Mutating a nanobody against a bacteriocin immunity protein

The target is the bacteriocin immunity protein of Intestinibaculum porci.

Target sequence: MNRKKSVFSFLNQVLDDQSLNPQEYTVIKKCADEIEQGTDINRALLTLKATLSALSVKQELSPSGLSCLSEISRREPSTSVSSMWNFMMKKKKD

Starting nanobody, numbered sequentially rather than by an antibody scheme: QVQLQESGGGLVQAGGSLRLTCALSERTSSIKTLGWFRQPPGKEREFVASLKVNIGSTHYTDSVKGRFTISRDNAENTLYLQMNSLKTEDTAVYYCAAGRYYASRGAERYDYWGQGTQVTVSS

Structure prediction before any mutation:
Amino acid sequence: MNRKKSVFSFLNQVLDDQSLNPQEYTVIKKCADEIEQGTDINRALLTLKATLSALSVKQELSPSGLSCLSEISRREPSTSVSSMWNFMMKKKKD
Amino acid sequence: QVQLQESGGGLVQAGGSLRLTCALSERTSSIKTLGWFRQPPGKEREFVASLKVNIGSTHYTDSVKGRFTISRDNAENTLYLQMNSLKTEDTAVYYCAAGRYYASRGAERYDYWGQGTQVTVSS
């Protein structure tokens, strides 16, 4: 299963979780719809992660919302983290 | 795009029965939840009943338990609400709704809505 299909399948499973609050449902559904419509997966997930993290800081995430945030963070490619680290290390050397 | 059309509303005396029908425009393998909501005069729309399509489980608001039954036919193109022992409090515009995800009471989880059918229960 390619990454797009895997991420989309996960988001659809999360959206079936009836314990999500309306705010969580709305932002997760927007992400899933964007991916389905062809938005770059990394861009869509970065937006979702940022939005859920902001809600977490405000203590407005349900346990299901927190689990979603943890899982999308775990699913980030190692190369994405390495690319950010390499960019930061490269900037410091310059 | 799924379109929904309700029918079967009307005027009925208290204690009577009425069966609402909701026709869906196409077979809906993408639809996971079907539901009924109602809007009493001067009040906000409220949840009545839901049915999870592939699981078959149903949920009802407390005020209609034992009196209303949500069901669908084998072709999955039609949703029903059998309303028995009707009370004047049941007077409302009734809406059918369909969702792409599992849902219960939350109207925000339903993606497609009918235009509504009036049910009036006289004493």

All structures and binding effects here are computed predictions, not experimental measurements.

Which direction does binding move with E108S in the nanobody's CDR3?

Prediction: Sharply downward. Binder E108 rests against target P22, whereas the serine mutant cannot be placed reliably on the target. The shorter side chain may give up that packing, although this contact alone hardly explains so large a drop.

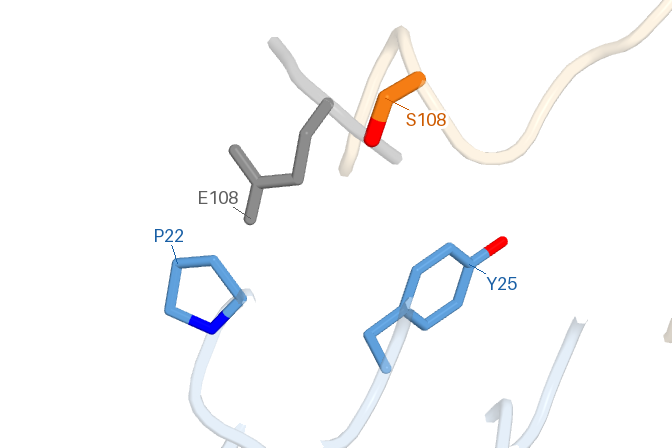
E108S beside target P22 and Y25, with the old side chain gray, the new one orange and target residues blue. Each close-up shows one of several predicted models, with close polar atoms joined by dashes; some don't hold up in repeat predictions, and the text doesn't count them.

Is the K32Y/S57T/S104R mutant worth synthesizing for tighter binding?

Prediction: Yes, it looks far better and becomes the parent sequence. In CDR1, K32 gives up a salt bridge with target D16, and the new tyrosine packs against target F8. In CDR3, R104 lies against target Q18, which serine only grazes, while CDR2 position 57 makes no lasting contact either way.

The pose also shifts. Binder K52 trades a hydrogen bond to target Q18 for a salt bridge with D16, binder Y101 gains packing against target F8 and A32 but loses its hydrogen bond to N12, and binder R100 loses its salt bridge with target E36. Aromatic packing around F8 plausibly helps, but this mutant isolates no single mutation.

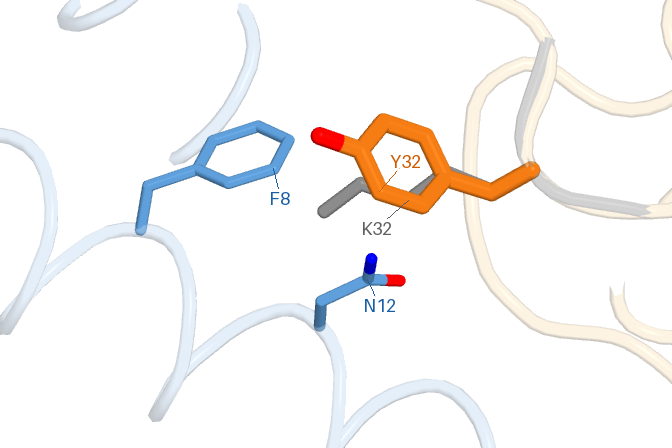
K32Y near target F8 and N12, with the old binder laid onto the new pose.

Would R100S help or hurt the interaction?

Prediction: Hurt, badly. R100 in CDR3 forms a salt bridge with target D33 despite lying near the positive target K29. With serine, no dependable binding pose emerges, suggesting that the attraction outweighs the repulsion.

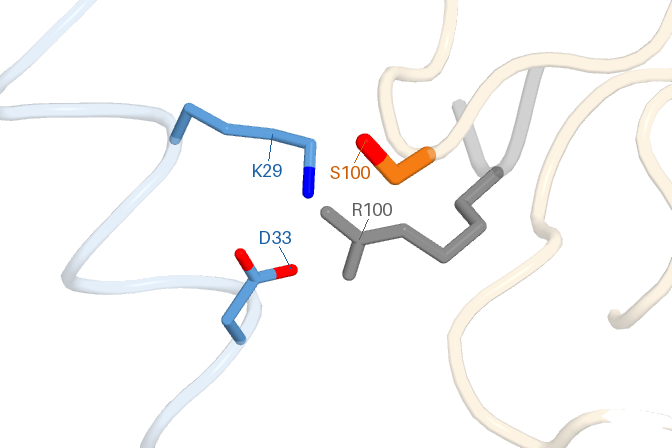
R100S beside target K29 and D33.

Which binds more tightly, the Y101L/Y102L mutant or the parent sequence?

Prediction: The parent sequence, by far. In CDR3, Y101 packs against target F8, N12, L15, K29, A32 and D33 and hydrogen-bonds to D33, while binder Y102 covers target N12, Q13 and D16. The mutant has no reliable pose. Leucine lacks the broad ring and hydroxyl that Y101 appears to use, though the two mutations are not separated here.

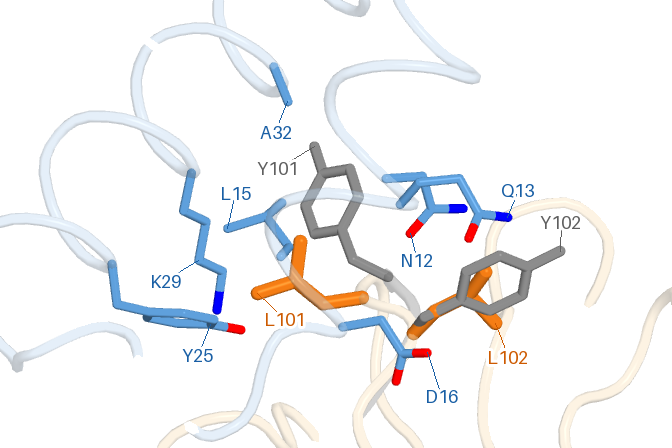
Y101L/Y102L laid onto the earlier pose, near target N12, L15, D16 and K29.

Which direction does binding move with Y102E?

Prediction: Steeply downward. The glutamate still touches target D16 but loses tyrosine's packing against N12 and Q13, and its backbone hydrogen bond moves from target N12 to Y25. Placing a negative charge beside D16 probably adds repulsion.

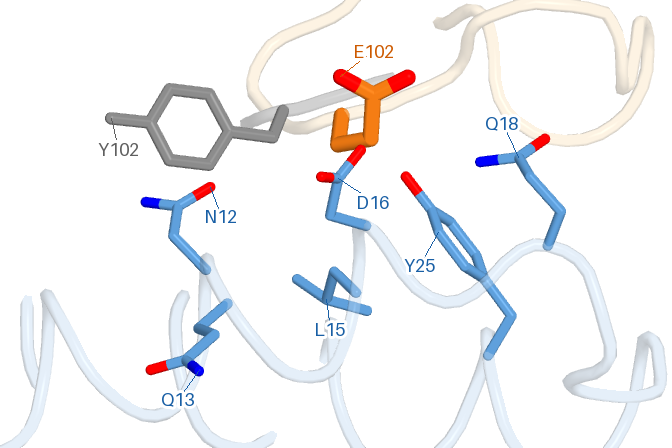
Y102E near target N12, Q13, D16 and Y25.

Is R105Y worth making if the goal is tighter binding?

Prediction: Yes, likely so, and it joins the parent sequence. R105 in CDR3 meets target Q18 through a backbone hydrogen bond, whereas tyrosine packs against it. A flat ring may suit this target loop better than a flexible, charged chain.

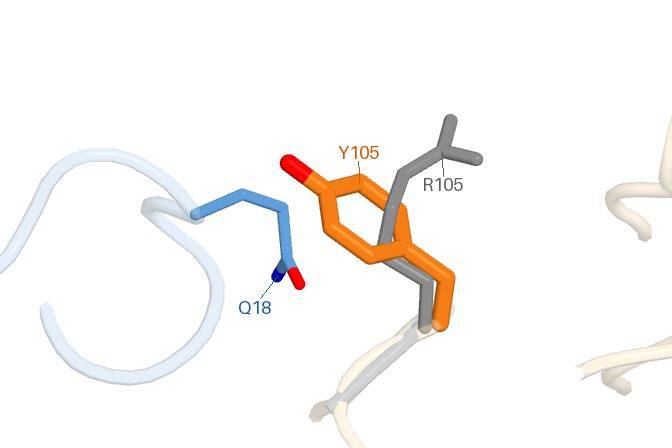
R105Y beside target Q18.

Would R109Q help or hurt binding?

Prediction: Hurt. R109 in CDR3 hydrogen-bonds to the backbone of target L15, D17 and L20 and leans on target Y25. Glutamine keeps only the packing, presumably lacking arginine's reach and spread of hydrogen-bond donors. Binder Y105 also leaves target Q18, and new hydrogen bonds from binder Y101 and Y102 apparently do not compensate.

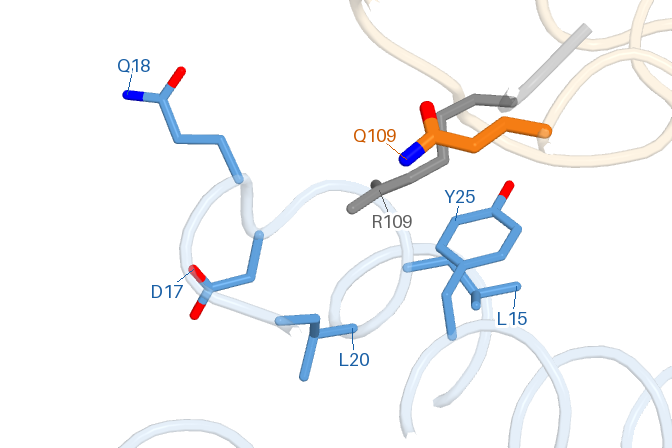
R109Q near target L15, D17, L20 and Y25.

Between Y102S and the parent sequence, which holds the target more tightly?

Prediction: The parent sequence does. Serine keeps the backbone hydrogen bond to target N12 and adds bonds to Y25 and D16, but its packing shifts from N12 and Q13 toward L15. Binder Y32 and Y101 both lose target F8, which may cost more than the polar contacts return.

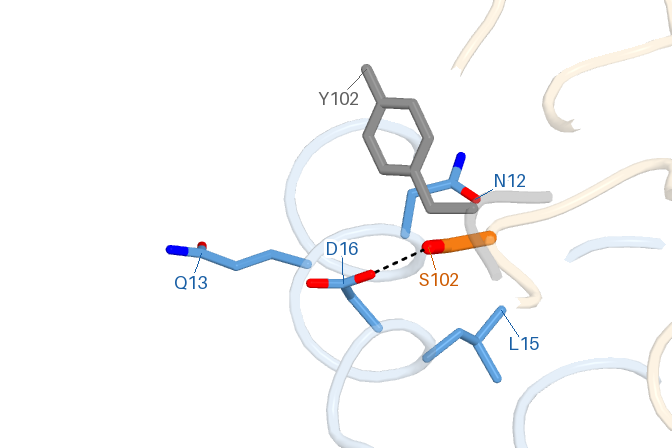
Y102S near target N12, Q13, L15 and D16.

Which way does binding move with R100L/R104T/R109K?

Prediction: Far downward. Binder L100 loses the salt bridge with target D33 and finds no stable partner. Binder R104, which now pairs with target D16 as well as touching Q18, gives way to a threonine that only hydrogen-bonds to D16. Binder K109 retains target L15, D17 and Y25 but misses the L20 backbone. Any of these losses could contribute.

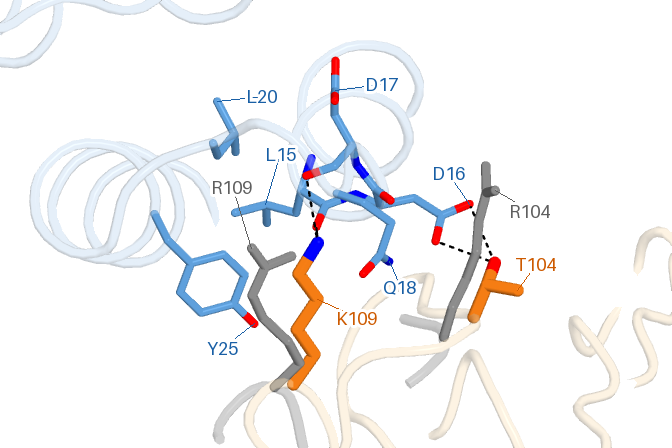
R109K and R104T near target L15, D16, D17 and L20.

Is R104Q/G106S/D111N worth synthesizing for a tighter binder?

Prediction: No, it probably binds worse. Binder Q104 stays against target Q18 without the D16 salt bridge, and position 106 still only brushes Q18. Binder N111 loses aspartate's salt bridge with target K29. Removing charge pairs from CDR3 is a likely cause, though each mutation's share is unknown.

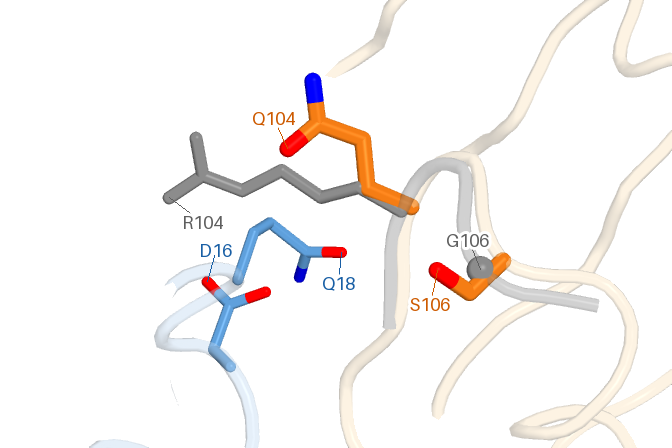
R104Q and G106S beside target D16 and Q18.

Would Y105H help or hurt the interaction?

Prediction: Neither, really, so the parent sequence keeps tyrosine. Histidine also lies against target Q18, and binder R104 adds packing against target D16. Either flat ring seems to serve.

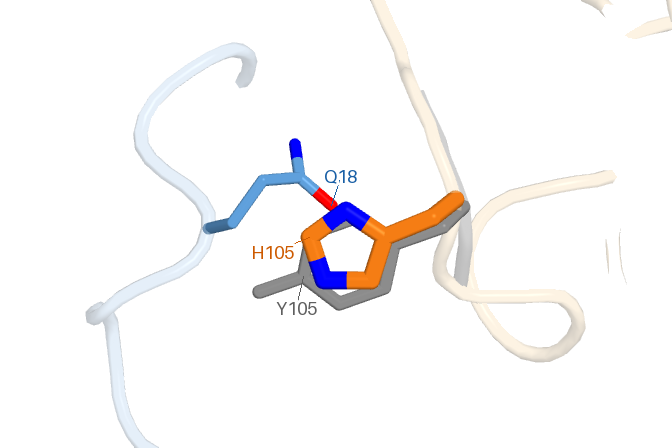
Y105H beside target Q18.

Compare Y32L with the parent sequence: which binds more tightly?

Prediction: The parent sequence, by a wide margin. Binder Y32 packs against target F8, while leucine only skims F8 and N12. Hydrophobicity alone seems insufficient without the ring's reach and shape.

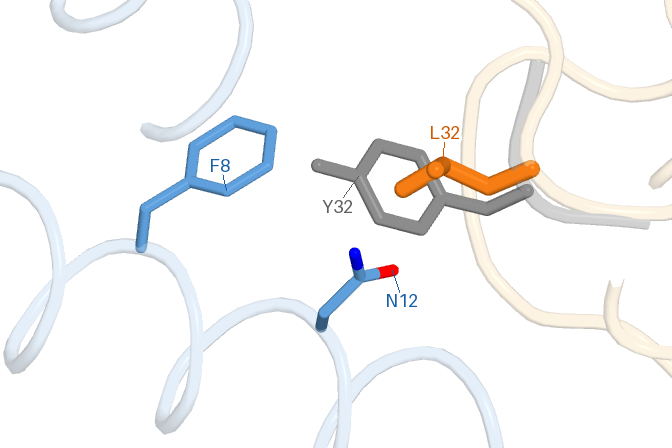
Y32L beside target F8 and N12.

Which direction does binding move with R104S?

Prediction: Nowhere; it stays about flat, and R104 is retained. Serine loses the salt bridge with target D16 and most contact with Q18, so these appear dispensable here. This reversion suggests that the earlier K32Y/S57T/S104R gain owes little to the arginine.

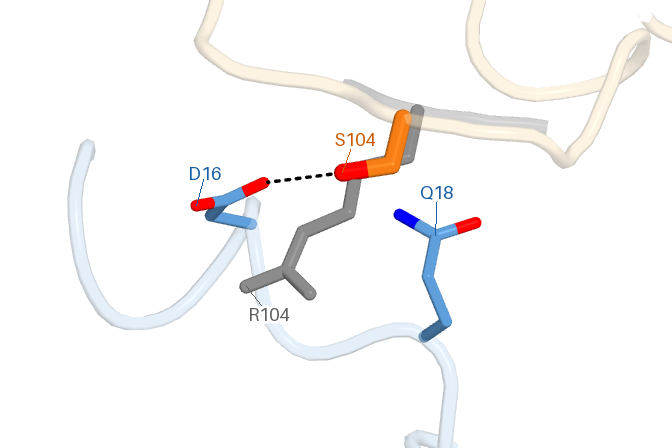
R104S beside target D16 and Q18.

Is the Y32F/R109Q mutant worth making for tighter binding?

Prediction: No, it probably binds far worse. The pose shifts, putting binder F32 against target P22 instead of F8. Binder Q109 loses the hydrogen bonds to the target backbone and the Y25 packing, merely grazing Q18 and S19, and binder Y105 comes off Q18. R109Q alone costs less, hinting that the Y32 hydroxyl matters too, at least in this combination.

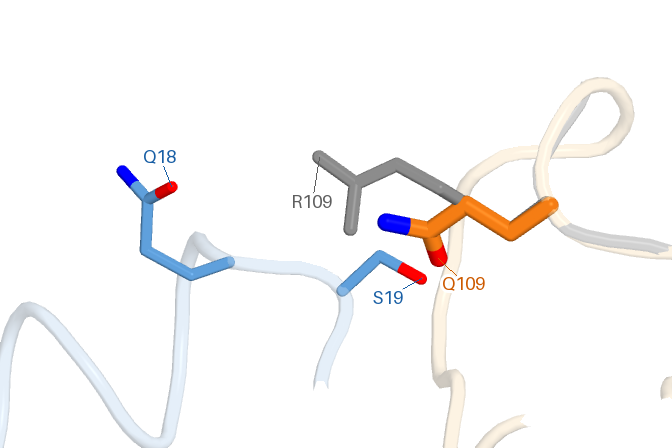
R109Q near target Q18 and S19, with the old binder laid onto the new pose.

Would Y102L/G106L help or hurt binding?

Prediction: Help, and both mutations enter the parent sequence. Binder L102 preserves tyrosine's packing against target N12, Q13 and D16 and its backbone hydrogen bond to N12. Where glycine scarcely reaches target Q18, L106 packs against it and makes a backbone hydrogen bond. Binder A103 adds a backbone bond to target D16. The credit cannot be divided, but leucine's fit at 102 points to Y101L as the likelier problem in Y101L/Y102L.

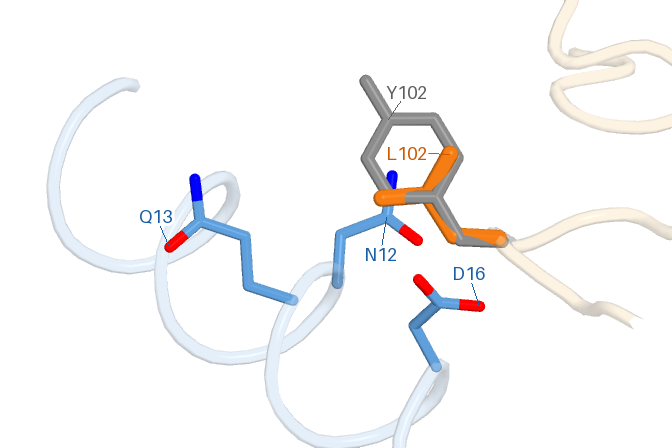
Y102L beside target N12, Q13 and D16.

Which binds more tightly, Y101R/L106R/R109F or the parent sequence?

Prediction: The parent sequence, by a long way. The mutant finds no convincing pose. Binder R101 would replace a well-packed ring with a positive charge near target K29, R106 displaces the leucine at target Q18, and F109 has no side-chain donors for the target backbone. Each could plausibly do harm.

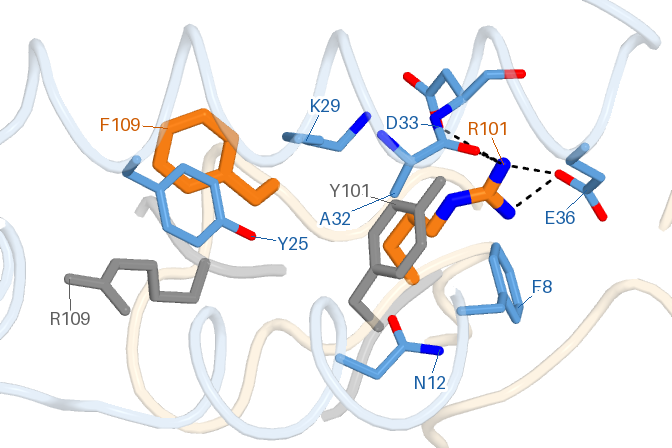
Y101R and R109F near target F8, Y25, K29 and D33.

The best design overall carries K32Y/S57T/Y102L/S104R/R105Y/G106L. It has a confidently modelled interface and is predicted to bind far better than the starting nanobody.

Final sequence: QVQLQESGGGLVQAGGSLRLTCALSERTSSIYTLGWFRQPPGKEREFVASLKVNIGTTHYTDSVKGRFTISRDNAENTLYLQMNSLKTEDTAVYYCAAGRYLARYLAERYDYWGQGTQVTVSS

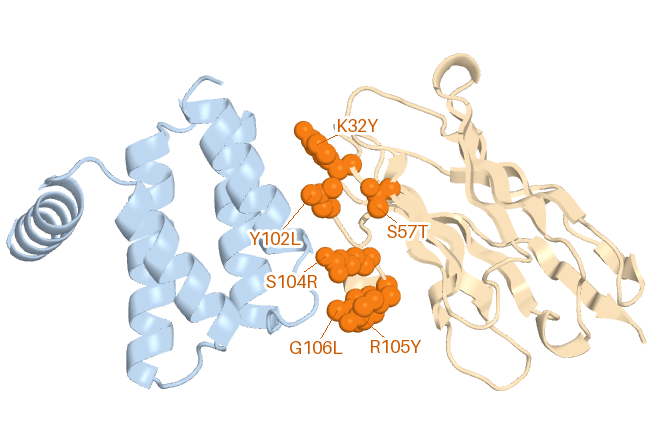
The final complex, with the target pale blue, the binder pale orange and side chains that differ from the start as orange spheres.

Against this target's helices, the predictions favor tyrosines at binder positions 32 and 101, both meeting target F8, and a bulky uncharged residue such as leucine or tyrosine at 102. Binder K52, R100 and D111 supply complementary charges for target D16, D33 and K29, respectively. At the target's Q18 loop, the models favor arginine at binder position 109 to grip the backbone, a ring at 105, and leucine at 106, seen only together with L102. Position 104 accepts arginine or serine.

The predictions argue against an acidic or small polar residue at 102, against removing the rings at 32 and 101 or the arginines at 100 and 109, and against trimming E108 to serine, despite its modest contact.